User: How does this 68-residue minibinder sit on its target, a YmaF family protein from Bacillales?

Starting design: LPNMSLEILMLAVEAVARYIRRMRRKGKISKKKSDRMYDALGEYLEENSSNPEMLREANRRIEEYKNQ

Target: MYNNIRPDPYNGTNAQPNNNMMGGSHHVNSDHTHGHGGATTCDDGHVHLHPGVTSTPIETSEGHVHKMWGNTTFDDKHIHYYEVYTSPPIPLPGGYHVHYAEIETTENDGHTHIIKGFTKASKS

The predicted pose of the binder on its target:
């Protein structure tokens, strides 16, 4: 049996039902995202770029995190897939924060790359 | 965050370093991972500042943290 993870760029649709007839609280967990990008490490003589936007916040006991996922750019006749959750927020001055993410990409053509870096800042 | 003053930039370096040191103290990241995070911080600063003197000072501080 083969488990193939296919990214779904439409999985984040804003079609979540809001059933306020029950009178319960409804927390909006989609109040921000972070851009990301940059190059992977250089392995086997090349790099890939990983531009994108994170998921909305995902709550944890240490604060919120975000999911980063996707395919790298097509370079050296191949791509890699990545999927990772960021660190909790790292506060910056001025009410901004960033997140750190690090993941070794999937292997393709006998090698991998590392994506590492901070997201662009977002105001919390 | 364009046009950050050196003071604010250094405060951001300190905030990231505090996070890394806490994670190291808790055993949640290895020395190798902390070094990668400091390297990533240097790259982030280069992307977000055009002042070479500020970058030199910030990178000097990052190297000090890496060598602890």
């Amino acid at each position: 049996m083969y488990n193939n993870i296919r990214p779904d760029p439409y999985n984040g649709t804003n079609a979540q039902p809001n059933n306020n007839m029950m009178g319960g609280s409804h927390h909006v967990n989609s109040d921000h995202t972070h851009g990301h990008g940059g190059a992977t490490t250089c392995d086997d003589g090349h790099v890939h770029l990983h531009p994108g936007v994170t998921s909305t916040p995902i709550e944890t006991s240490e604060g919120h995190v975000h999911k980063m996922w996707g395919n790298t750019t097509f370079d050296d006749k191949h791509i890699h897939y990545y999927e990772v959750y960021t660190s909790p927020p790292i506060p910056l001055p001025g009410g901004y924060h960033v997140h750190y993410a690090e993941i070794e990409t999937t292997e393709n053509d006998g090698h991998t790359h590392i994506i590492k870096g901070f997201t662009k800042a977002s105001k919390s | 965050l364009p046009n950050m003053s050196l003071e604010i930039l250094m405060l951001a370096v300190e905030a990231v370093a505090r996070y890394i040191r806490r994670m190291r103290r808790k055993g949640k990241i290895s020395k190798k991972k902390s070094d990668r995070m400091y390297d990533a911080l240097g790259e982030y600063l280069e992307e977000n500042s055009s002042n070479p003197e500020m970058l030199r000072e910030a990178n000097r501080r990052i190297e000090e943290y890496k060598n602890q």

Advisor: It lays two helices against the target's strands. In helix 1, I8 and L11 rest on target P93, V16 on F118 and Y19 on I90. In helix 2, M37 meets target Y100, while A40, L41 and Y44 gather around target F118. Binder K33, R36 and E43 face the charged patch of target E102 and K116, and loop residues L1 and K28 add outlying contacts. All structures and outcomes here are predictions, with no measured affinities behind them.

User: The first round is K28I, in a binder loop where the lysine forms a salt bridge with target E62. What happens?

Advisor: It is disfavored by the calculation. The isoleucine finds no lasting partner and the binder shifts, probably because the charge pairing helped position it. The parent sequence, meaning the best design so far, stays unchanged.

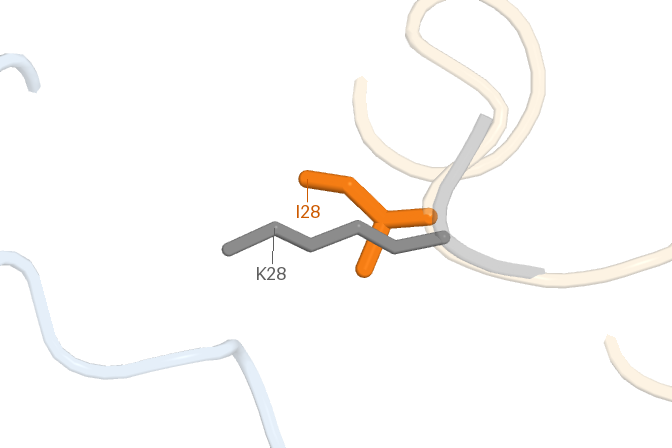
K28I with the old binder laid onto the new pose, old side chain gray and new orange; target residues, blue in close-ups, are too distant to draw here. Dashes in these pictures mark polar contacts in a single prediction; only those that persist from model to model count as bonds in the text.

User: What about Y19M, where the tyrosine lies against target I90?

Advisor: A predicted loss, so Y19 stays. Methionine still reaches I90, but a flexible chain may cover it less well than a broad ring.

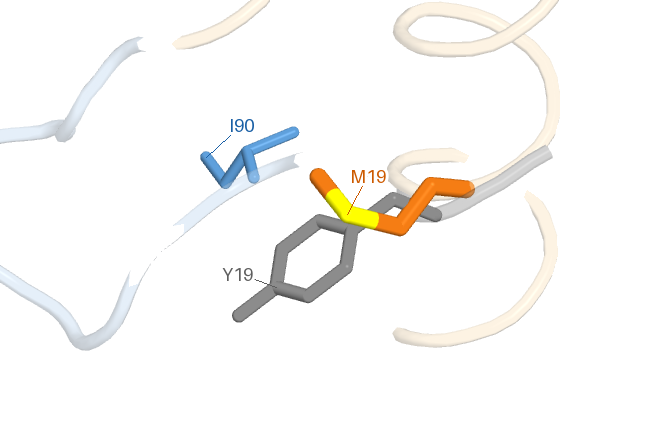
Y19M beside target I90, with the old binder laid onto the new pose.

User: Binder M54, in helix 3, has no stable contact with the target. How does M54G fare?

Advisor: It comes out ahead in the prediction and enters the parent sequence. Glycine makes no stable contact either, and binder I8 loses its hold on target P93, so the contacts don't explain the gain.

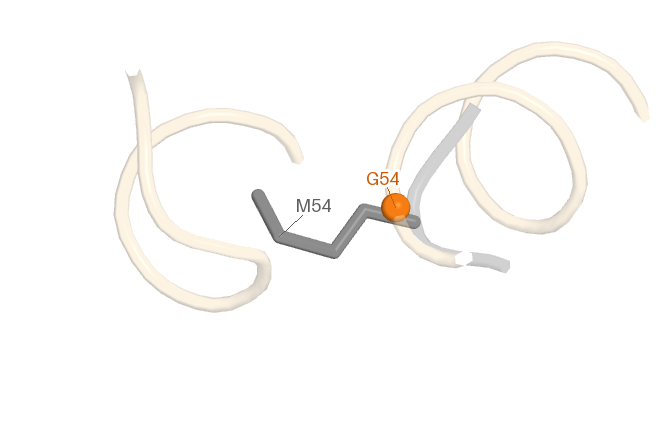
M54G, with no target residue near enough to draw.

User: Next is K32A/Y44F. Binder K32 has no regular partner, while Y44 rests on target V98 and F118.

Advisor: The modelled interface improves, and both replacements are kept. F44 retains those contacts and adds target L92. Dropping the hydroxyl plausibly suits this nonpolar patch, though neither replacement can be credited separately.

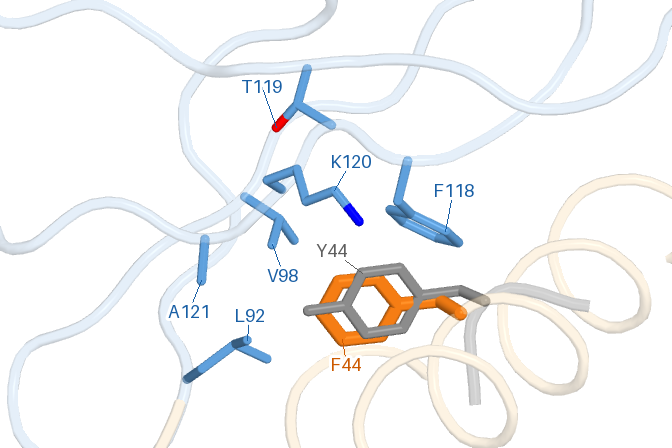
Y44F among target L92, V98, F118, T119, K120 and A121.

User: And L11Y/A40L? Binder L11 touches target P93, and A40 sits against target G117 and F118.

Advisor: The pair is strongly disfavored by the calculation and is dropped. The binder can no longer be placed reliably. Leucine may be too bulky where alanine lies close to the strand, but the tyrosine could also be responsible.

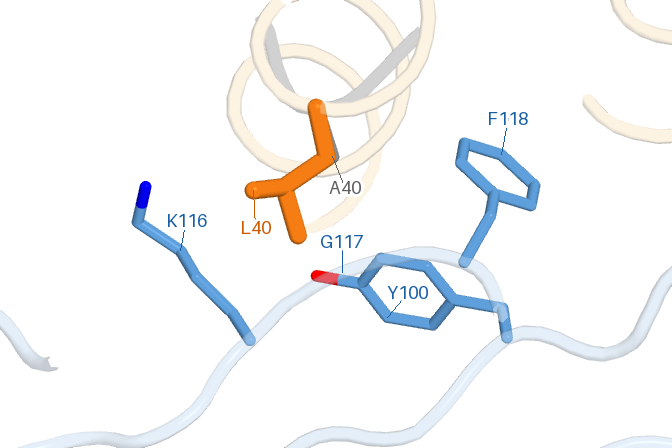
A40L laid onto the earlier pose, near target Y100, K116, G117 and F118.

User: Binder L41 now only grazes target F118. What does L41P do?

Advisor: It brings a large predicted loss, so L41 stays. Although a backbone-to-backbone hydrogen bond with F118 appears, proline probably distorts helix 2, which carries much of the interface.

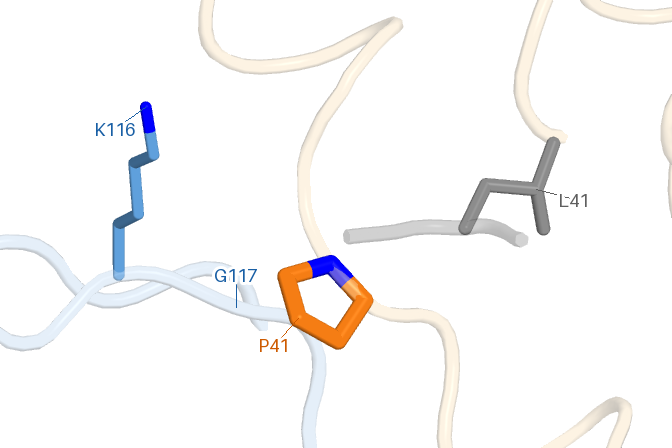
L41P near target K116 and G117, with the old binder laid onto the new pose.

User: How about K28R? In the current parent sequence, the lysine just brushes target E62.

Advisor: The prediction is about level, and K28 is retained. Arginine forms a salt bridge with E62. Taken with K28I, this suggests that either positive side chain serves here.

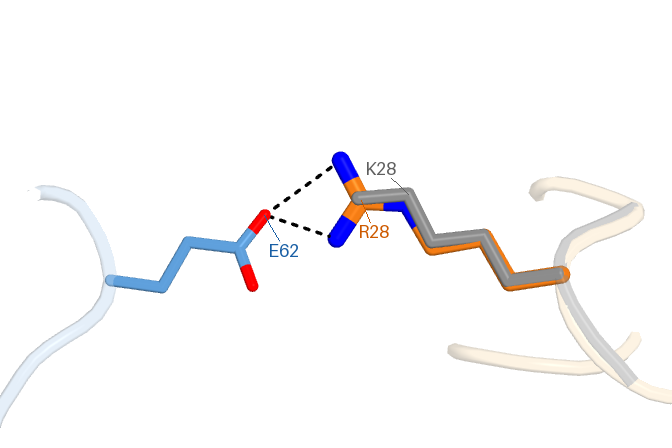
K28R beside target E62.

User: And E43D, now that binder E43 has no persistent target contact?

Advisor: The calculation shows little difference, so the parent sequence stands. Aspartate also goes unpartnered, and shortening a free side chain while keeping its charge presumably alters little.

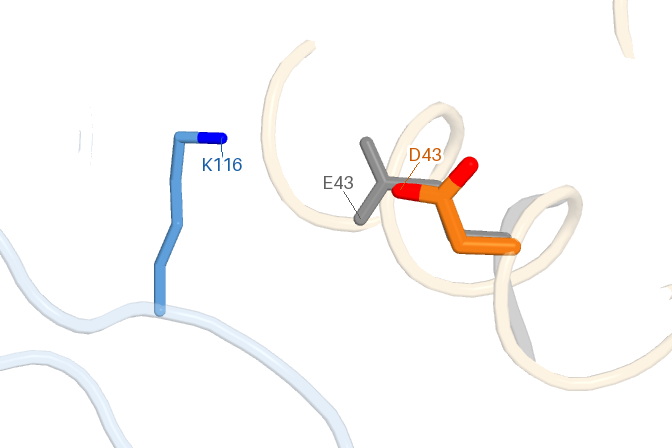
E43D near target K116.

User: Binder M37 leans on target Y100. What follows from M37S?

Advisor: The modelled interface deteriorates sharply, and M37 stays. Serine still touches Y100 and hydrogen-bonds to target Y10, while the binder shifts and its V16 meets target I90. These additions apparently cannot make up for methionine's long nonpolar chain against the ring.

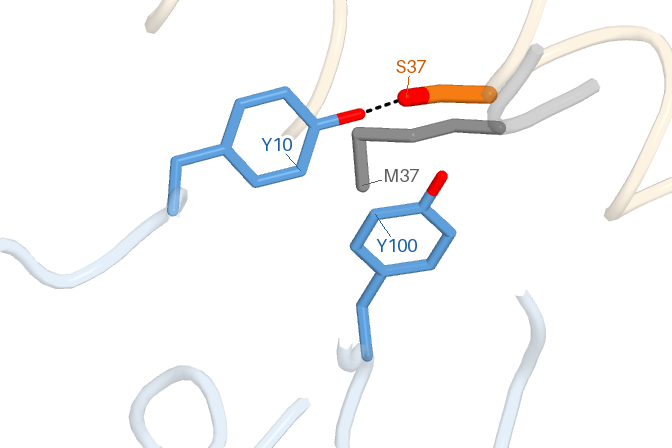
M37S with target Y10 and Y100.

User: The next round is A40F/F44T. Binder A40 adjoins target G117 and F118, and F44 covers target L92, V98 and F118.

Advisor: It falls far behind in the prediction and is set aside. No dependable binding arrangement emerges. Phenylalanine may crowd the strand while threonine leaves the nonpolar patch uncovered, but the two effects cannot be separated.

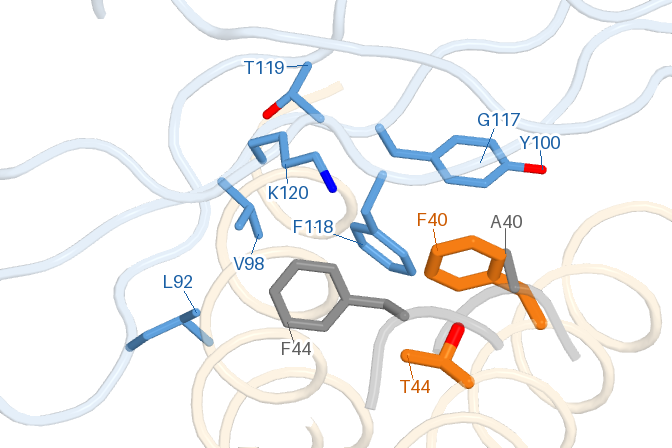
A40F/F44T laid onto the earlier pose, near target residues including L92, V98, G117 and F118.

User: What about L41E, at the leucine that skims target F118?

Advisor: There is no appreciable predicted change, and it isn't adopted. Glutamate settles against F118, while binder V16 loses that contact. Since a charge is tolerated, proline's penalty likely came from its effect on the backbone.

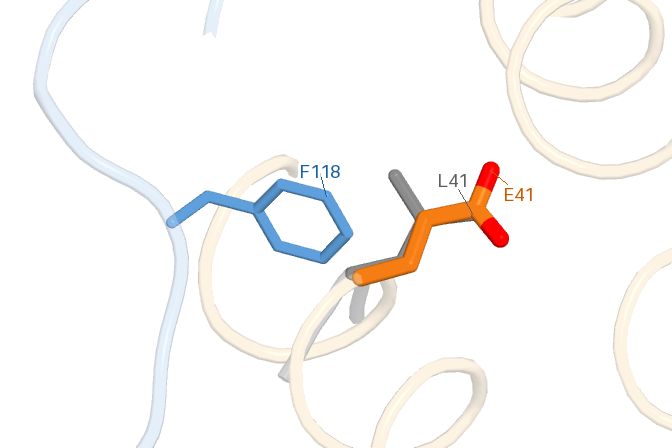
L41E beside target F118.

User: Binder V16 contacts target F118 in the parent sequence. How does V16I compare?

Advisor: The two come out roughly even in the prediction, so valine remains. Isoleucine reaches target L92 as well as F118, perhaps adding little because binder F44 already covers both.

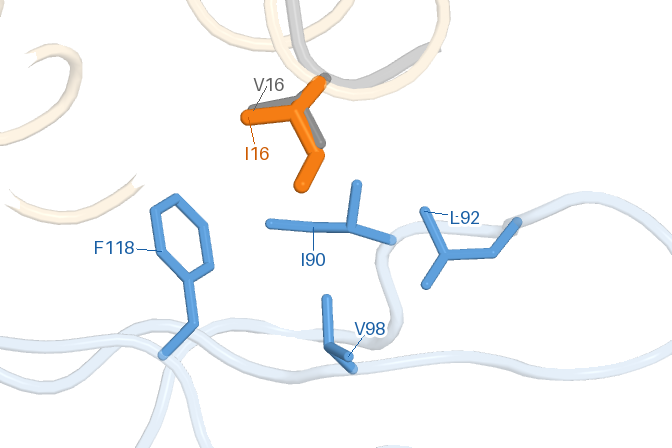
V16I among target I90, L92, V98 and F118.

User: And R36K? The arginine lies along target E102 and K116, forming a salt bridge with E102.

Advisor: A large predicted loss, so it is not kept. Lysine touches only K116, although binder K33 now meets E102. The charge is unchanged, which suggests that arginine's reach or hydrogen-bonding geometry mattered.

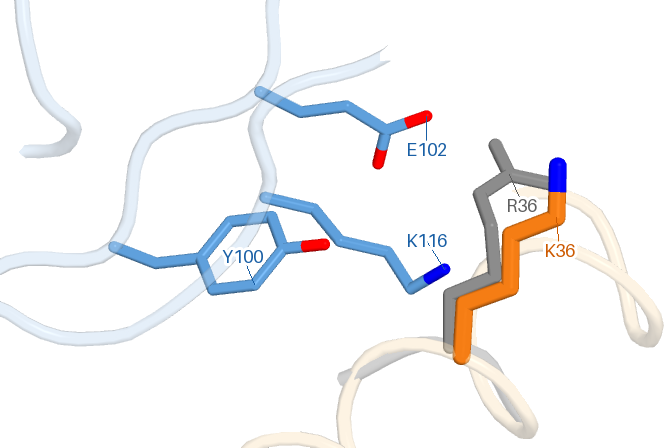
R36K with target Y100, E102 and K116.

User: Binder L6, in helix 1, makes no sustained target contact. What does L6K give?

Advisor: It is favored by the calculation and joins the parent sequence. Lysine has no steady partner either, so the contacts offer no explanation. A charged residue may simply suit an exposed position.

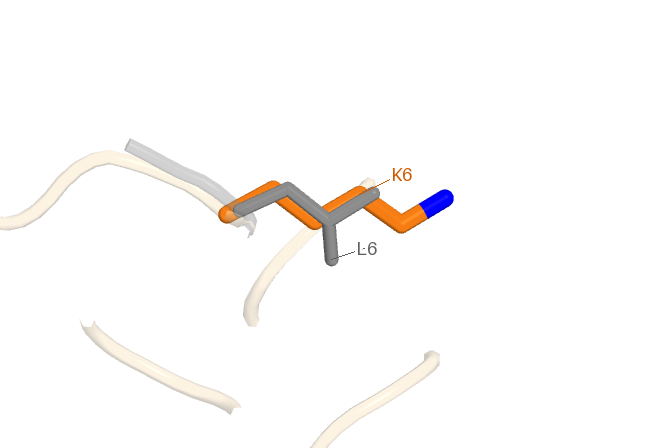
L6K, with no target residue close enough to show.

User: How does R36N fare, replacing the arginine that bridges to target E102 and lies against K116?

Advisor: It yields a predicted gain and is carried forward. Asparagine hydrogen-bonds to both residues and still rests against K116, while binder A40 picks up contact with target G117. Alongside R36K, this suggests that engaging both partners matters more than positive charge. A neutral amide can donate to glutamate and accept from lysine.

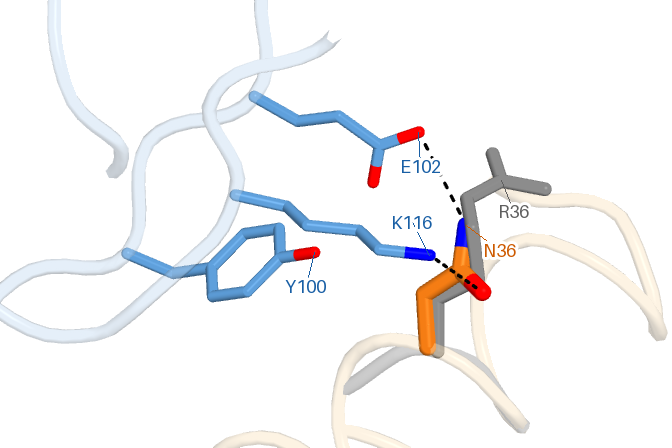
R36N with target Y100, E102 and K116.

User: What about L1R, where the binder's first residue nestles against target Y96 and A121?

Advisor: The modelled interface deteriorates markedly, so L1 stays. Arginine holds no stable contact, binder P2 loses target Y96, and binder I8 loses target P93, which it touches in this parent sequence. The leucine seems to anchor that whole end through nonpolar contact.

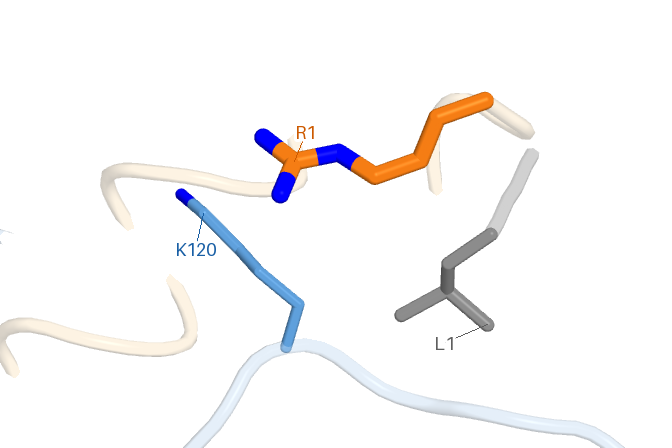
L1R near target K120, with the old binder laid onto the new pose.

User: And L11M, at the leucine resting on target P93?

Advisor: It is essentially a tie in the prediction, and L11 remains. Methionine keeps the P93 contact, so a nonpolar chain of similar size appears sufficient.

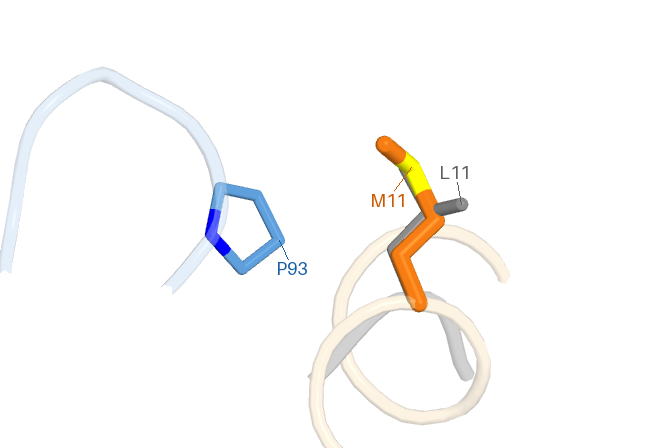
L11M beside target P93.

User: Which design is best overall?

Advisor: The one carrying L6K/K32A/R36N/Y44F/M54G. It comes out far ahead of the start in the prediction, and its interface is modelled with confidence.

Final design: LPNMSKEILMLAVEAVARYIRRMRRKGKISKAKSDNMYDALGEFLEENSSNPEGLREANRRIEEYKNQ

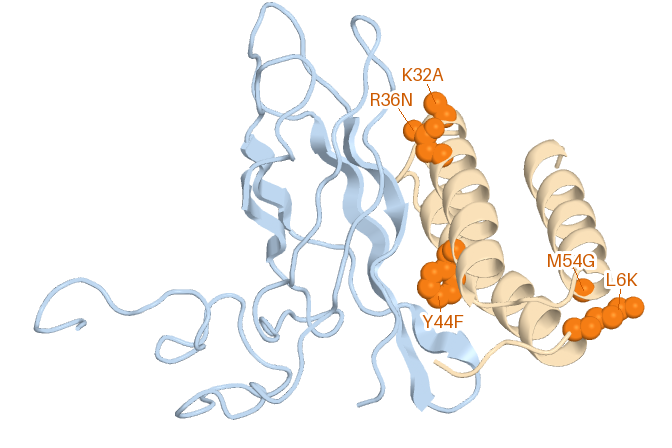
The whole final complex, with the target pale blue, the binder pale orange and side chains that differ from the start as orange spheres.

User: What does this target want from a binder?

Advisor: The predictions favor nonpolar cover across its strands. Binder F44 lies on target L92, V98 and F118, M37 on target Y100, and V16 and the Y19 ring on target I90, with V16 also reaching F118. At the binder's N-terminal end, L1 holds target Y96 and A121, P2 adds to the Y96 contact, and I8 and L11 cover target P93.

At binder position 36, they favor a side chain that engages both target E102 and K116, with asparagine the best of those tried. Position 40 probably needs to stay small, although larger residues appeared only alongside other replacements. A positive charge seems useful at 28, and conservative replacements at 11, 16 and 43 make little difference.

The calculations argue against proline within helix 2, arginine at position 1, methionine at 19, isoleucine at 28, lysine at 36 and serine at 37.